# Designing a minibinder against the ribonuclease P protein

The target was the ribonuclease P protein component from Eubacteriales.

Target sequence: MKFTTSLKKNHEFKRVYTRGKSVASSHVVLYCLKNGYNANRLGITVGSKVGNAVIRNRVRRRLKEIYRISEDMFSKGWDLVLVSRVRAGEADFKEIRSDFLQVAAKLGLVKQPGLKKEC

Starting binder: QSKEEAMEEIGEAFKEFMKRVEENNIDLSEDQLQKVTDARAENLDKVDDGKFTDESFEDFKKFLNQQ

Structure prediction before any mutation:
């Protein structure tokens, strides 16, 4: 990743959930909160009912990859949490990616000329 | 109630819970955060499946209030 590191600490996730905005789609829910840095931080949570540990780890890797290939499209300065829904466990990669891009656009996270939407 | 309205209500209830946690300095564990985010996701699944009802929404709010 070029300008994104991981959200790791519990209080970082809690802050994004409490103070940030979110949009839900069929496969994912995306939360965002402005962080004041010239960088992004990404946390990934896979729902408990998605499947066993093998399935959940696969979904986590796919969500991370979907963000990684899309990172260049994103504005900087955001803490992000990406939460899988149960449907993500059996969905095609393309379906999850499509939902992810749609919710990111709705939240104003995709770069636009001269304007940066708040989360 | 439309699916969009139901999804908004679920999101609003989740946000209200998280604000209450912050206002009261409640220290949610990693497991507790997982449970509440799971609960939101599960109720969104009910909306998509046509199984979301007033009762299921009240159950969701009750679950959040017990955390």

Every structure and binding outcome here came from computation, and nothing was measured.

## 1. E22F

E22F, in the binder's first helix, was predicted to diminish binding relative to the starting design. The glutamate had rested against target T18 and formed a salt bridge with target R19. Phenylalanine lay against R19 but could not pair with its charge, a likely cause of the decline. Binder K15 also lost its hydrogen bond to the backbone of target G20.

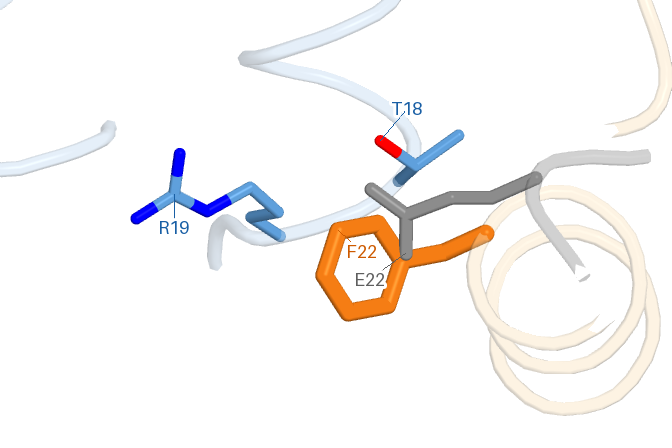
E22F beside target T18 and R19, with the old side chain gray, the new one orange and target residues blue. In every panel, a dashed line is a polar contact in that particular model; the description keeps to bonds found in a majority of the models.

## 2. D48Q

D48Q, in the second helix, came out behind the starting design in the prediction. Aspartate had formed salt bridges with target R85 and R87, whereas glutamine hydrogen-bonded to target S26 and R85. Neutral hydrogen bonds apparently did not make up for a negative charge beside these arginines.

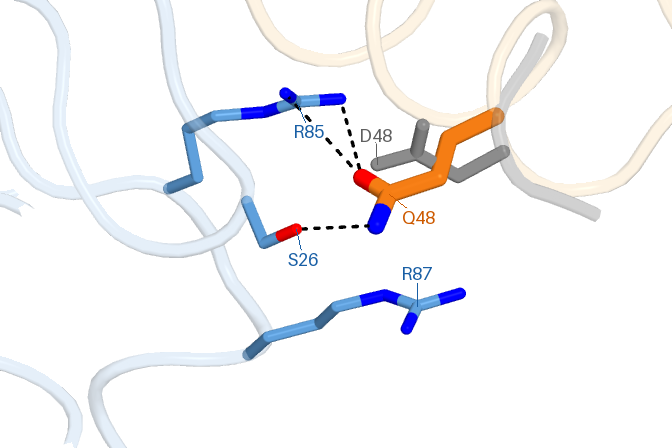
D48Q with target S26, R85 and R87.

## 3. L44D

L44D, in the second helix, left predicted binding about level, and the starting design was retained. Aspartate gave up leucine's contact with target A24 but still touched target R85 and hydrogen-bonded to it. That bond used the binder's backbone, which may explain why such a different side chain was tolerated.

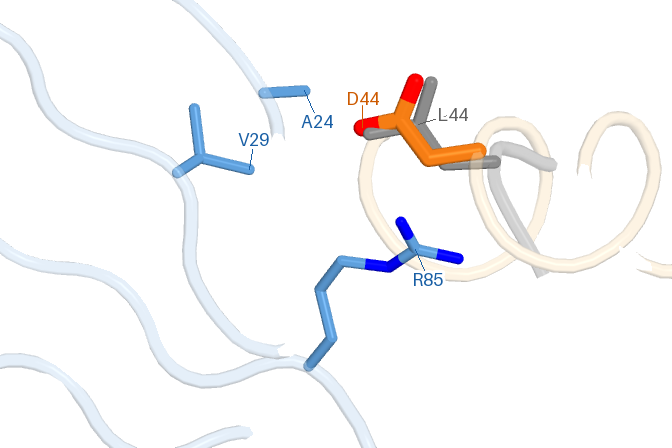
L44D with target A24, V29 and R85.

## 4. K15T/L33E/Q34I

K15T/L33E/Q34I, spanning the first two helices, was computed to be strongly unfavorable. In the starting binder, K15 and Q34 had hydrogen-bonded to the target backbone at G20 and V46, respectively, while L33 lay against target K14 and Y17. The candidate could not be placed reliably, so its contacts were unknown. Burying a charge at position 33 may have hurt, but no single change could be blamed.

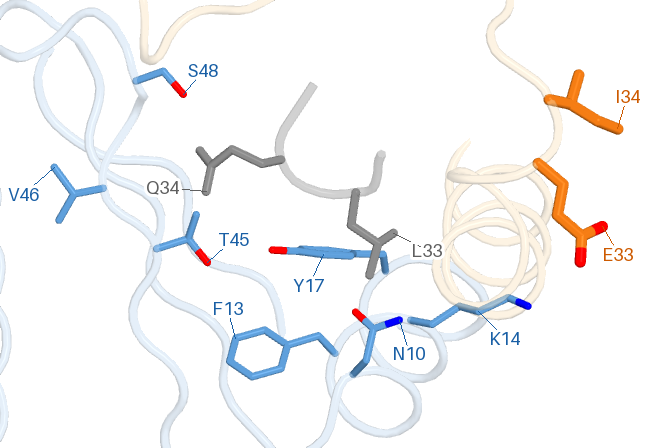
L33E and Q34I laid onto the earlier design's pose, near target K14, Y17 and V46.

## 5. A41L

A41L, in the second helix, was predicted to boost binding greatly. Alanine had only grazed target R85, whereas leucine reached V83 on a target strand. The longer hydrophobic side chain probably filled space that alanine left open, outweighing weakened contacts from binder I26 to target K14 and from binder T37 to target Y17. This became the best design so far, and A41L was carried forward.

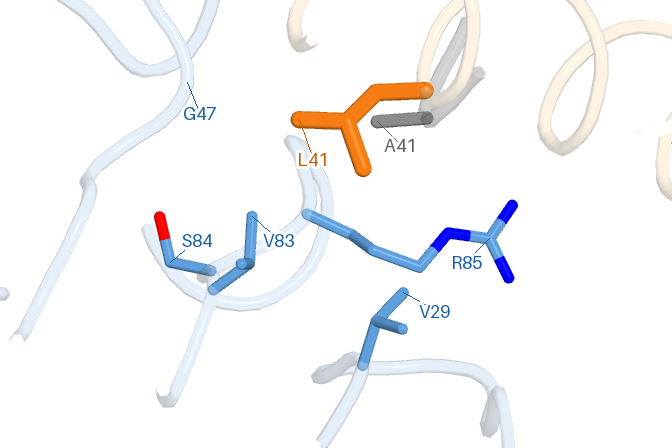
A41L among target V29, V83, S84 and R85.

## 6. K15N/E22Q/E30K

The prediction put K15N/E22Q/E30K, across the first two helices, far behind the A41L design. The binder shifted, and its residue 15 left target T18, R19 and G20 to hydrogen-bond with target N10. Binder Q22 lost the salt bridge to target R19, K30 made no lasting contact, and L33 came away from target K14 and Y17. Removing acids near a basic surface may have contributed, though the changes were not separated.

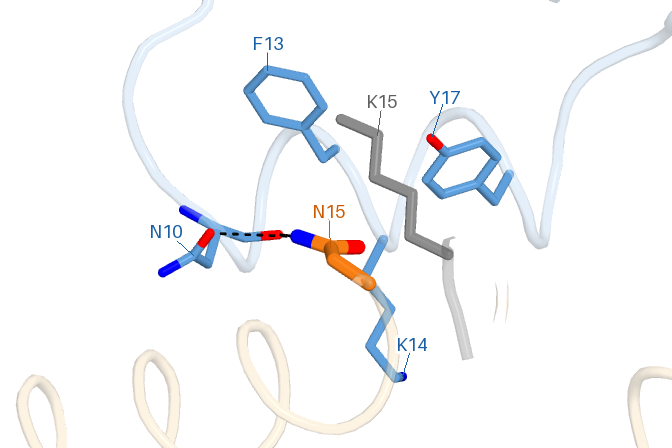
K15N near target N10, F13, K14 and Y17, with the old binder laid onto the new pose.

## 7. E22Q/I26E/E30L

E22Q/I26E/E30L, in and around the loop between the helices, was predicted to diminish binding sharply. Binder Q22 touched target R19 without a salt bridge, E26 lost isoleucine's faint contact with target K14, and L30 met target N10 as glutamate had. The missing charge at position 22 was again a plausible cost, but its share remained uncertain.

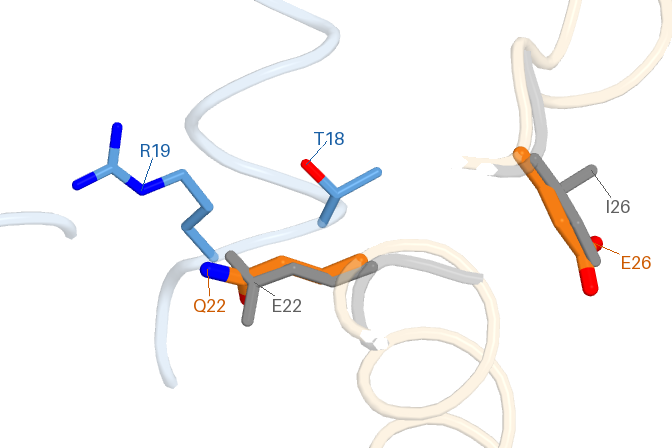
E22Q and I26E with target T18 and R19, the old binder laid onto the new pose.

## 8. M18F/T37V/L41V

M18F in the first helix, combined with T37V/L41V in the second, was computed to be highly unfavorable. Binder F18 kept methionine's contacts with target Y17 and T18 but lost K14, while binder V37 settled against target Y17. The shorter V41 touched target R85 instead of V83. Losing leucine's reach could explain the result, as could the rigid ring at position 18.

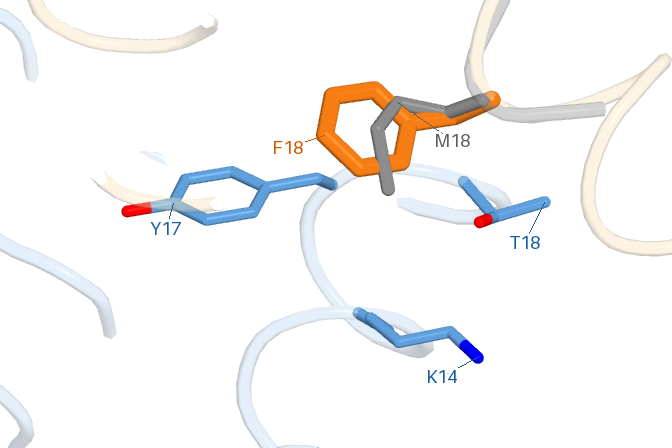
M18F with target K14, Y17 and T18.

## 9. M7T/E30A/T37V

M7T in the first helix, combined with E30A/T37V in the second, came out ahead in the prediction. Binder position 7 stayed marginal to the interface, and A30 only brushed target N10, where glutamate had made fuller contact. Valine at 37 replaced threonine's hydroxyl with a methyl group and sat more firmly on target Y17. That nonpolar match may have helped, although no candidate isolated it. All three changes joined A41L in the best design so far.

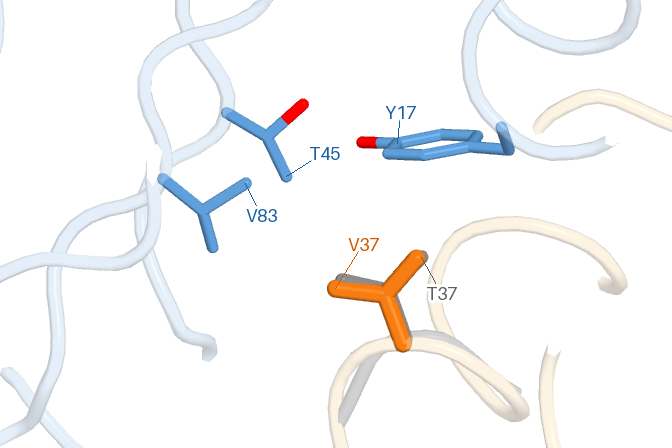
T37V with target Y17, T45 and V83.

## 10. R40M

R40M, in the second helix, was computed to be favorable and was carried forward. Arginine had hydrogen-bonded to target S22 and Y31, whereas methionine hardly reached Y31, so the contacts did not explain the gain. One possibility was that those bonds had not repaid the cost of drawing a charged group out of water.

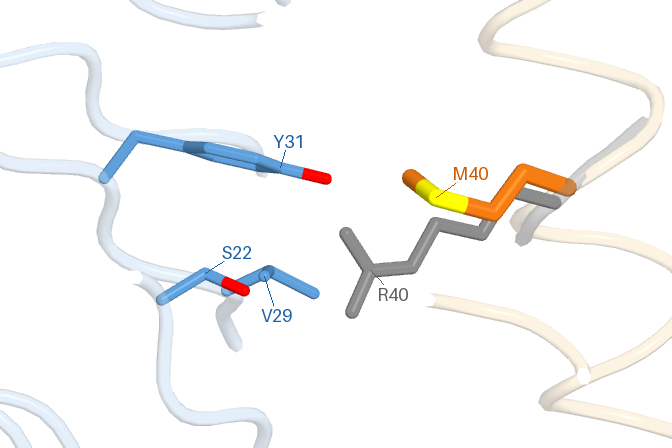
R40M with target S22, V29 and Y31.

## 11. M40F

With M40F, predicted binding was essentially unchanged, so methionine stayed. Both side chains merely skimmed target Y31. Their similar showing suggested that the earlier gain owed more to replacing arginine with something nonpolar than to a particular shape.

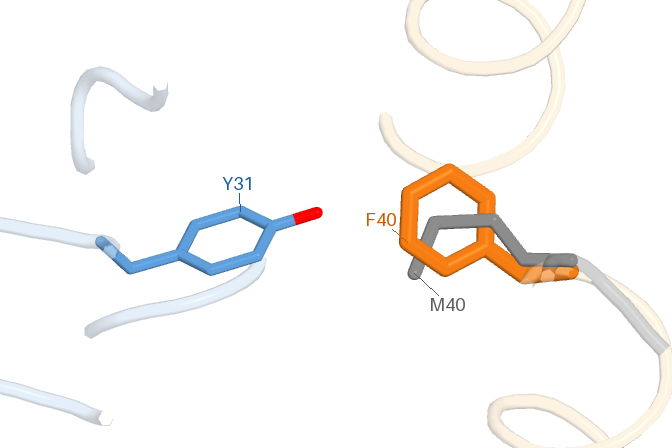
M40F beside target Y31.

## 12. F14E

F14E, in the first helix, was predicted to diminish binding relative to the R40M design. Phenylalanine had nestled against target Y17 and Y31. Glutamate hydrogen-bonded to Y31 but gave up that aromatic packing, which was probably worth more. Farther away, binder E42 lost its salt bridge with target K49.

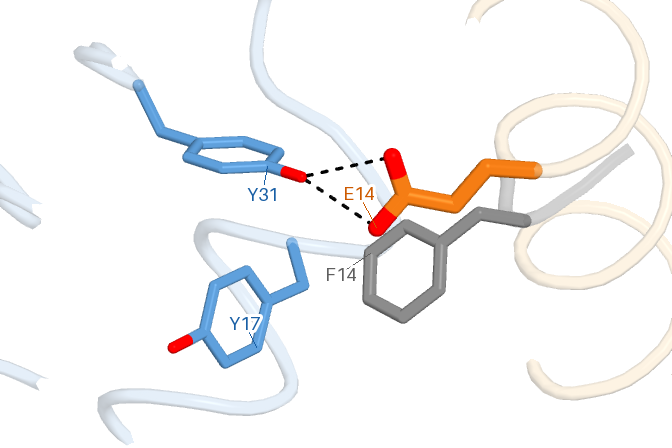
F14E with target Y17 and Y31.

## 13. F14Q

F14Q came out far behind the best design so far in the prediction. Glutamine held neither target tyrosine consistently, and binder K15, M18 and D49 also lost interactions. Since a neutral polar residue fared poorly too, the common problem at position 14 appeared to be loss of the hydrophobic ring.

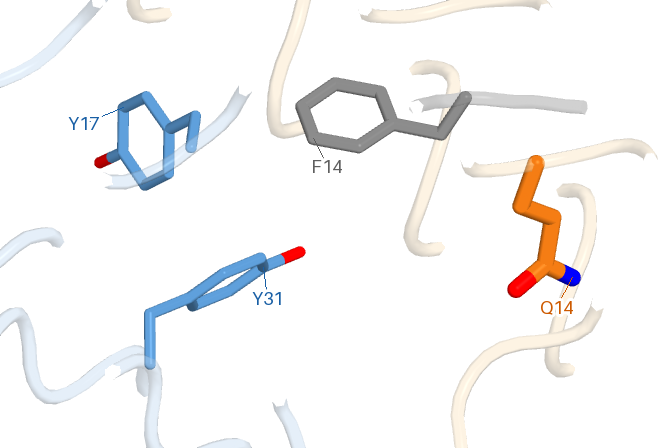
F14Q with target Y17 and Y31.

## 14. L28H/D38T/L41N

L28H/D38T/L41N, in the loop and second helix, was computed to be very unfavorable. Binder L28 had leaned on target K14 and bonded through its backbone to target N10. Binder D38 had hydrogen-bonded to both the backbone and side chain of target S48, and L41 had covered target V83. No dependable arrangement emerged for the candidate, and disruption at any of these sites could have been responsible.

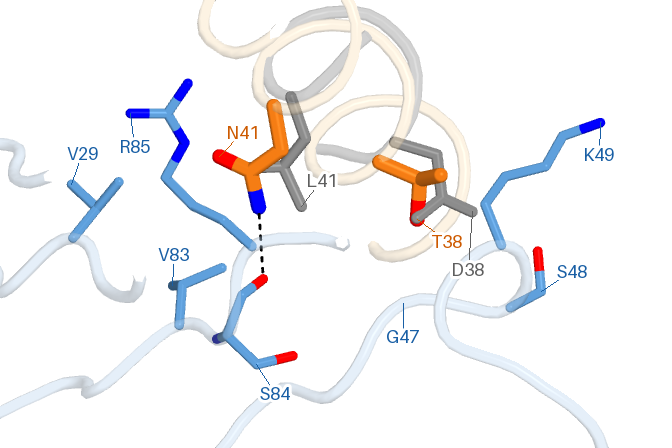
L41N and D38T near target S48, K49, V83 and R85.

## 15. Q34L

Q34L, in the second helix, was predicted to diminish binding severely. Glutamine had hydrogen-bonded to the backbone of target V46. Leucine's side chain could make no such bond and lay only loosely near target T45, V46 and S48. This stretch of target backbone seemed to need a polar partner.

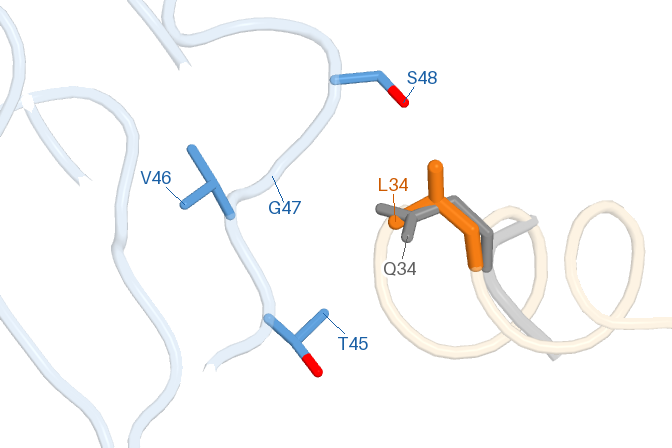
Q34L with target T45, V46, G47 and S48.

## 16. L33S

The prediction placed L33S, in the second helix, far behind the best design so far. Leucine had pressed against target Y17, while serine made only a glancing contact with target N10. The small polar side chain presumably left part of the tyrosine ring uncovered.

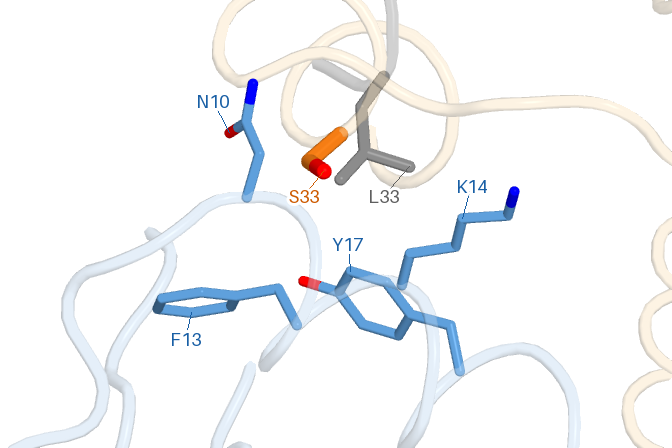
L33S with target N10, F13, K14 and Y17.

## 17. L41Y

L41Y, in the second helix, was computed to be strongly unfavorable. Leucine had fitted against target V83, but the tyrosine candidate could not be positioned with confidence. Its large, rigid ring may have exceeded the available space, though no reliable contacts confirmed this.

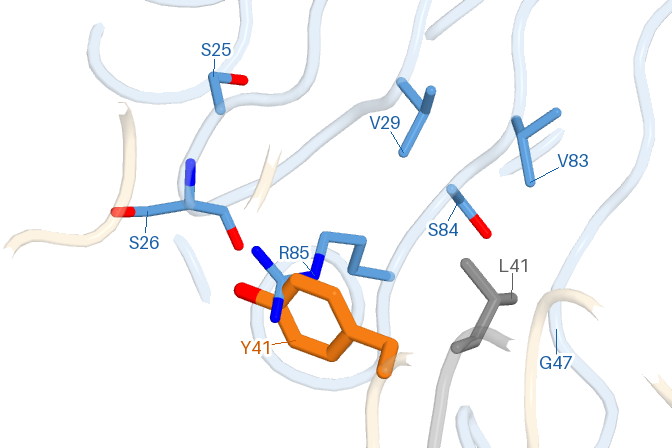
L41Y laid onto the earlier design's pose, near target V29, V83 and R85.

## What the target wants from a binder

The best design overall was candidate 10, which carried M7T/E30A/T37V/R40M/A41L. It came out far ahead of the start in the prediction, with a confidently modelled interface.

Final binder: QSKEEATEEIGEAFKEFMKRVEENNIDLSADQLQKVVDAMLENLDKVDDGKFTDESFEDFKKFLNQQ

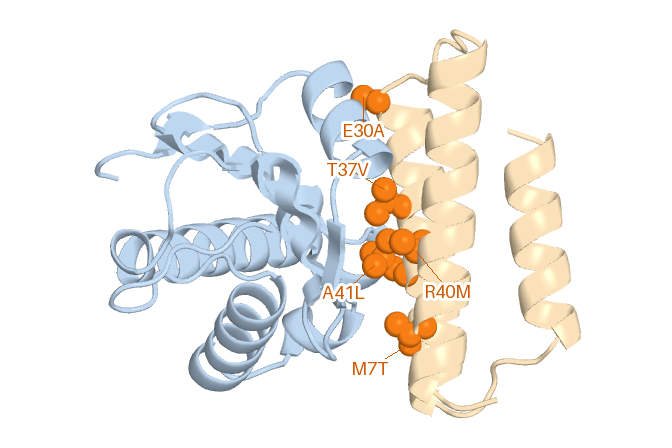
The final complex, with the target pale blue, the binder pale orange and side chains that differ from the start as orange spheres.

The predictions favored a hydrophobic center, with binder F14, M18, L33 and V37 gathered around target Y17, and F14 also meeting target Y31. At binder position 41, facing target V83, they preferred leucine to both small alanine and bulky tyrosine. At position 40, methionine beat arginine, and phenylalanine served about as well as methionine.

Around that center, they favored specific polar partners: binder Q34 for the backbone of target V46, E22 for target R19, and D48 for target R85. Binder D38, E42, D45 and D49 engaged target S48, K49, R85 and R87, respectively, though none was changed alone. Position 44, which bonded through its backbone, accepted leucine or aspartate.

The changes to avoid, according to the predictions, were polar residues at binder positions 14 and 33, a poorly sized side chain at 41, loss of the hydrogen-bonding side chain at 34, and removal of the acids at 22 and 48.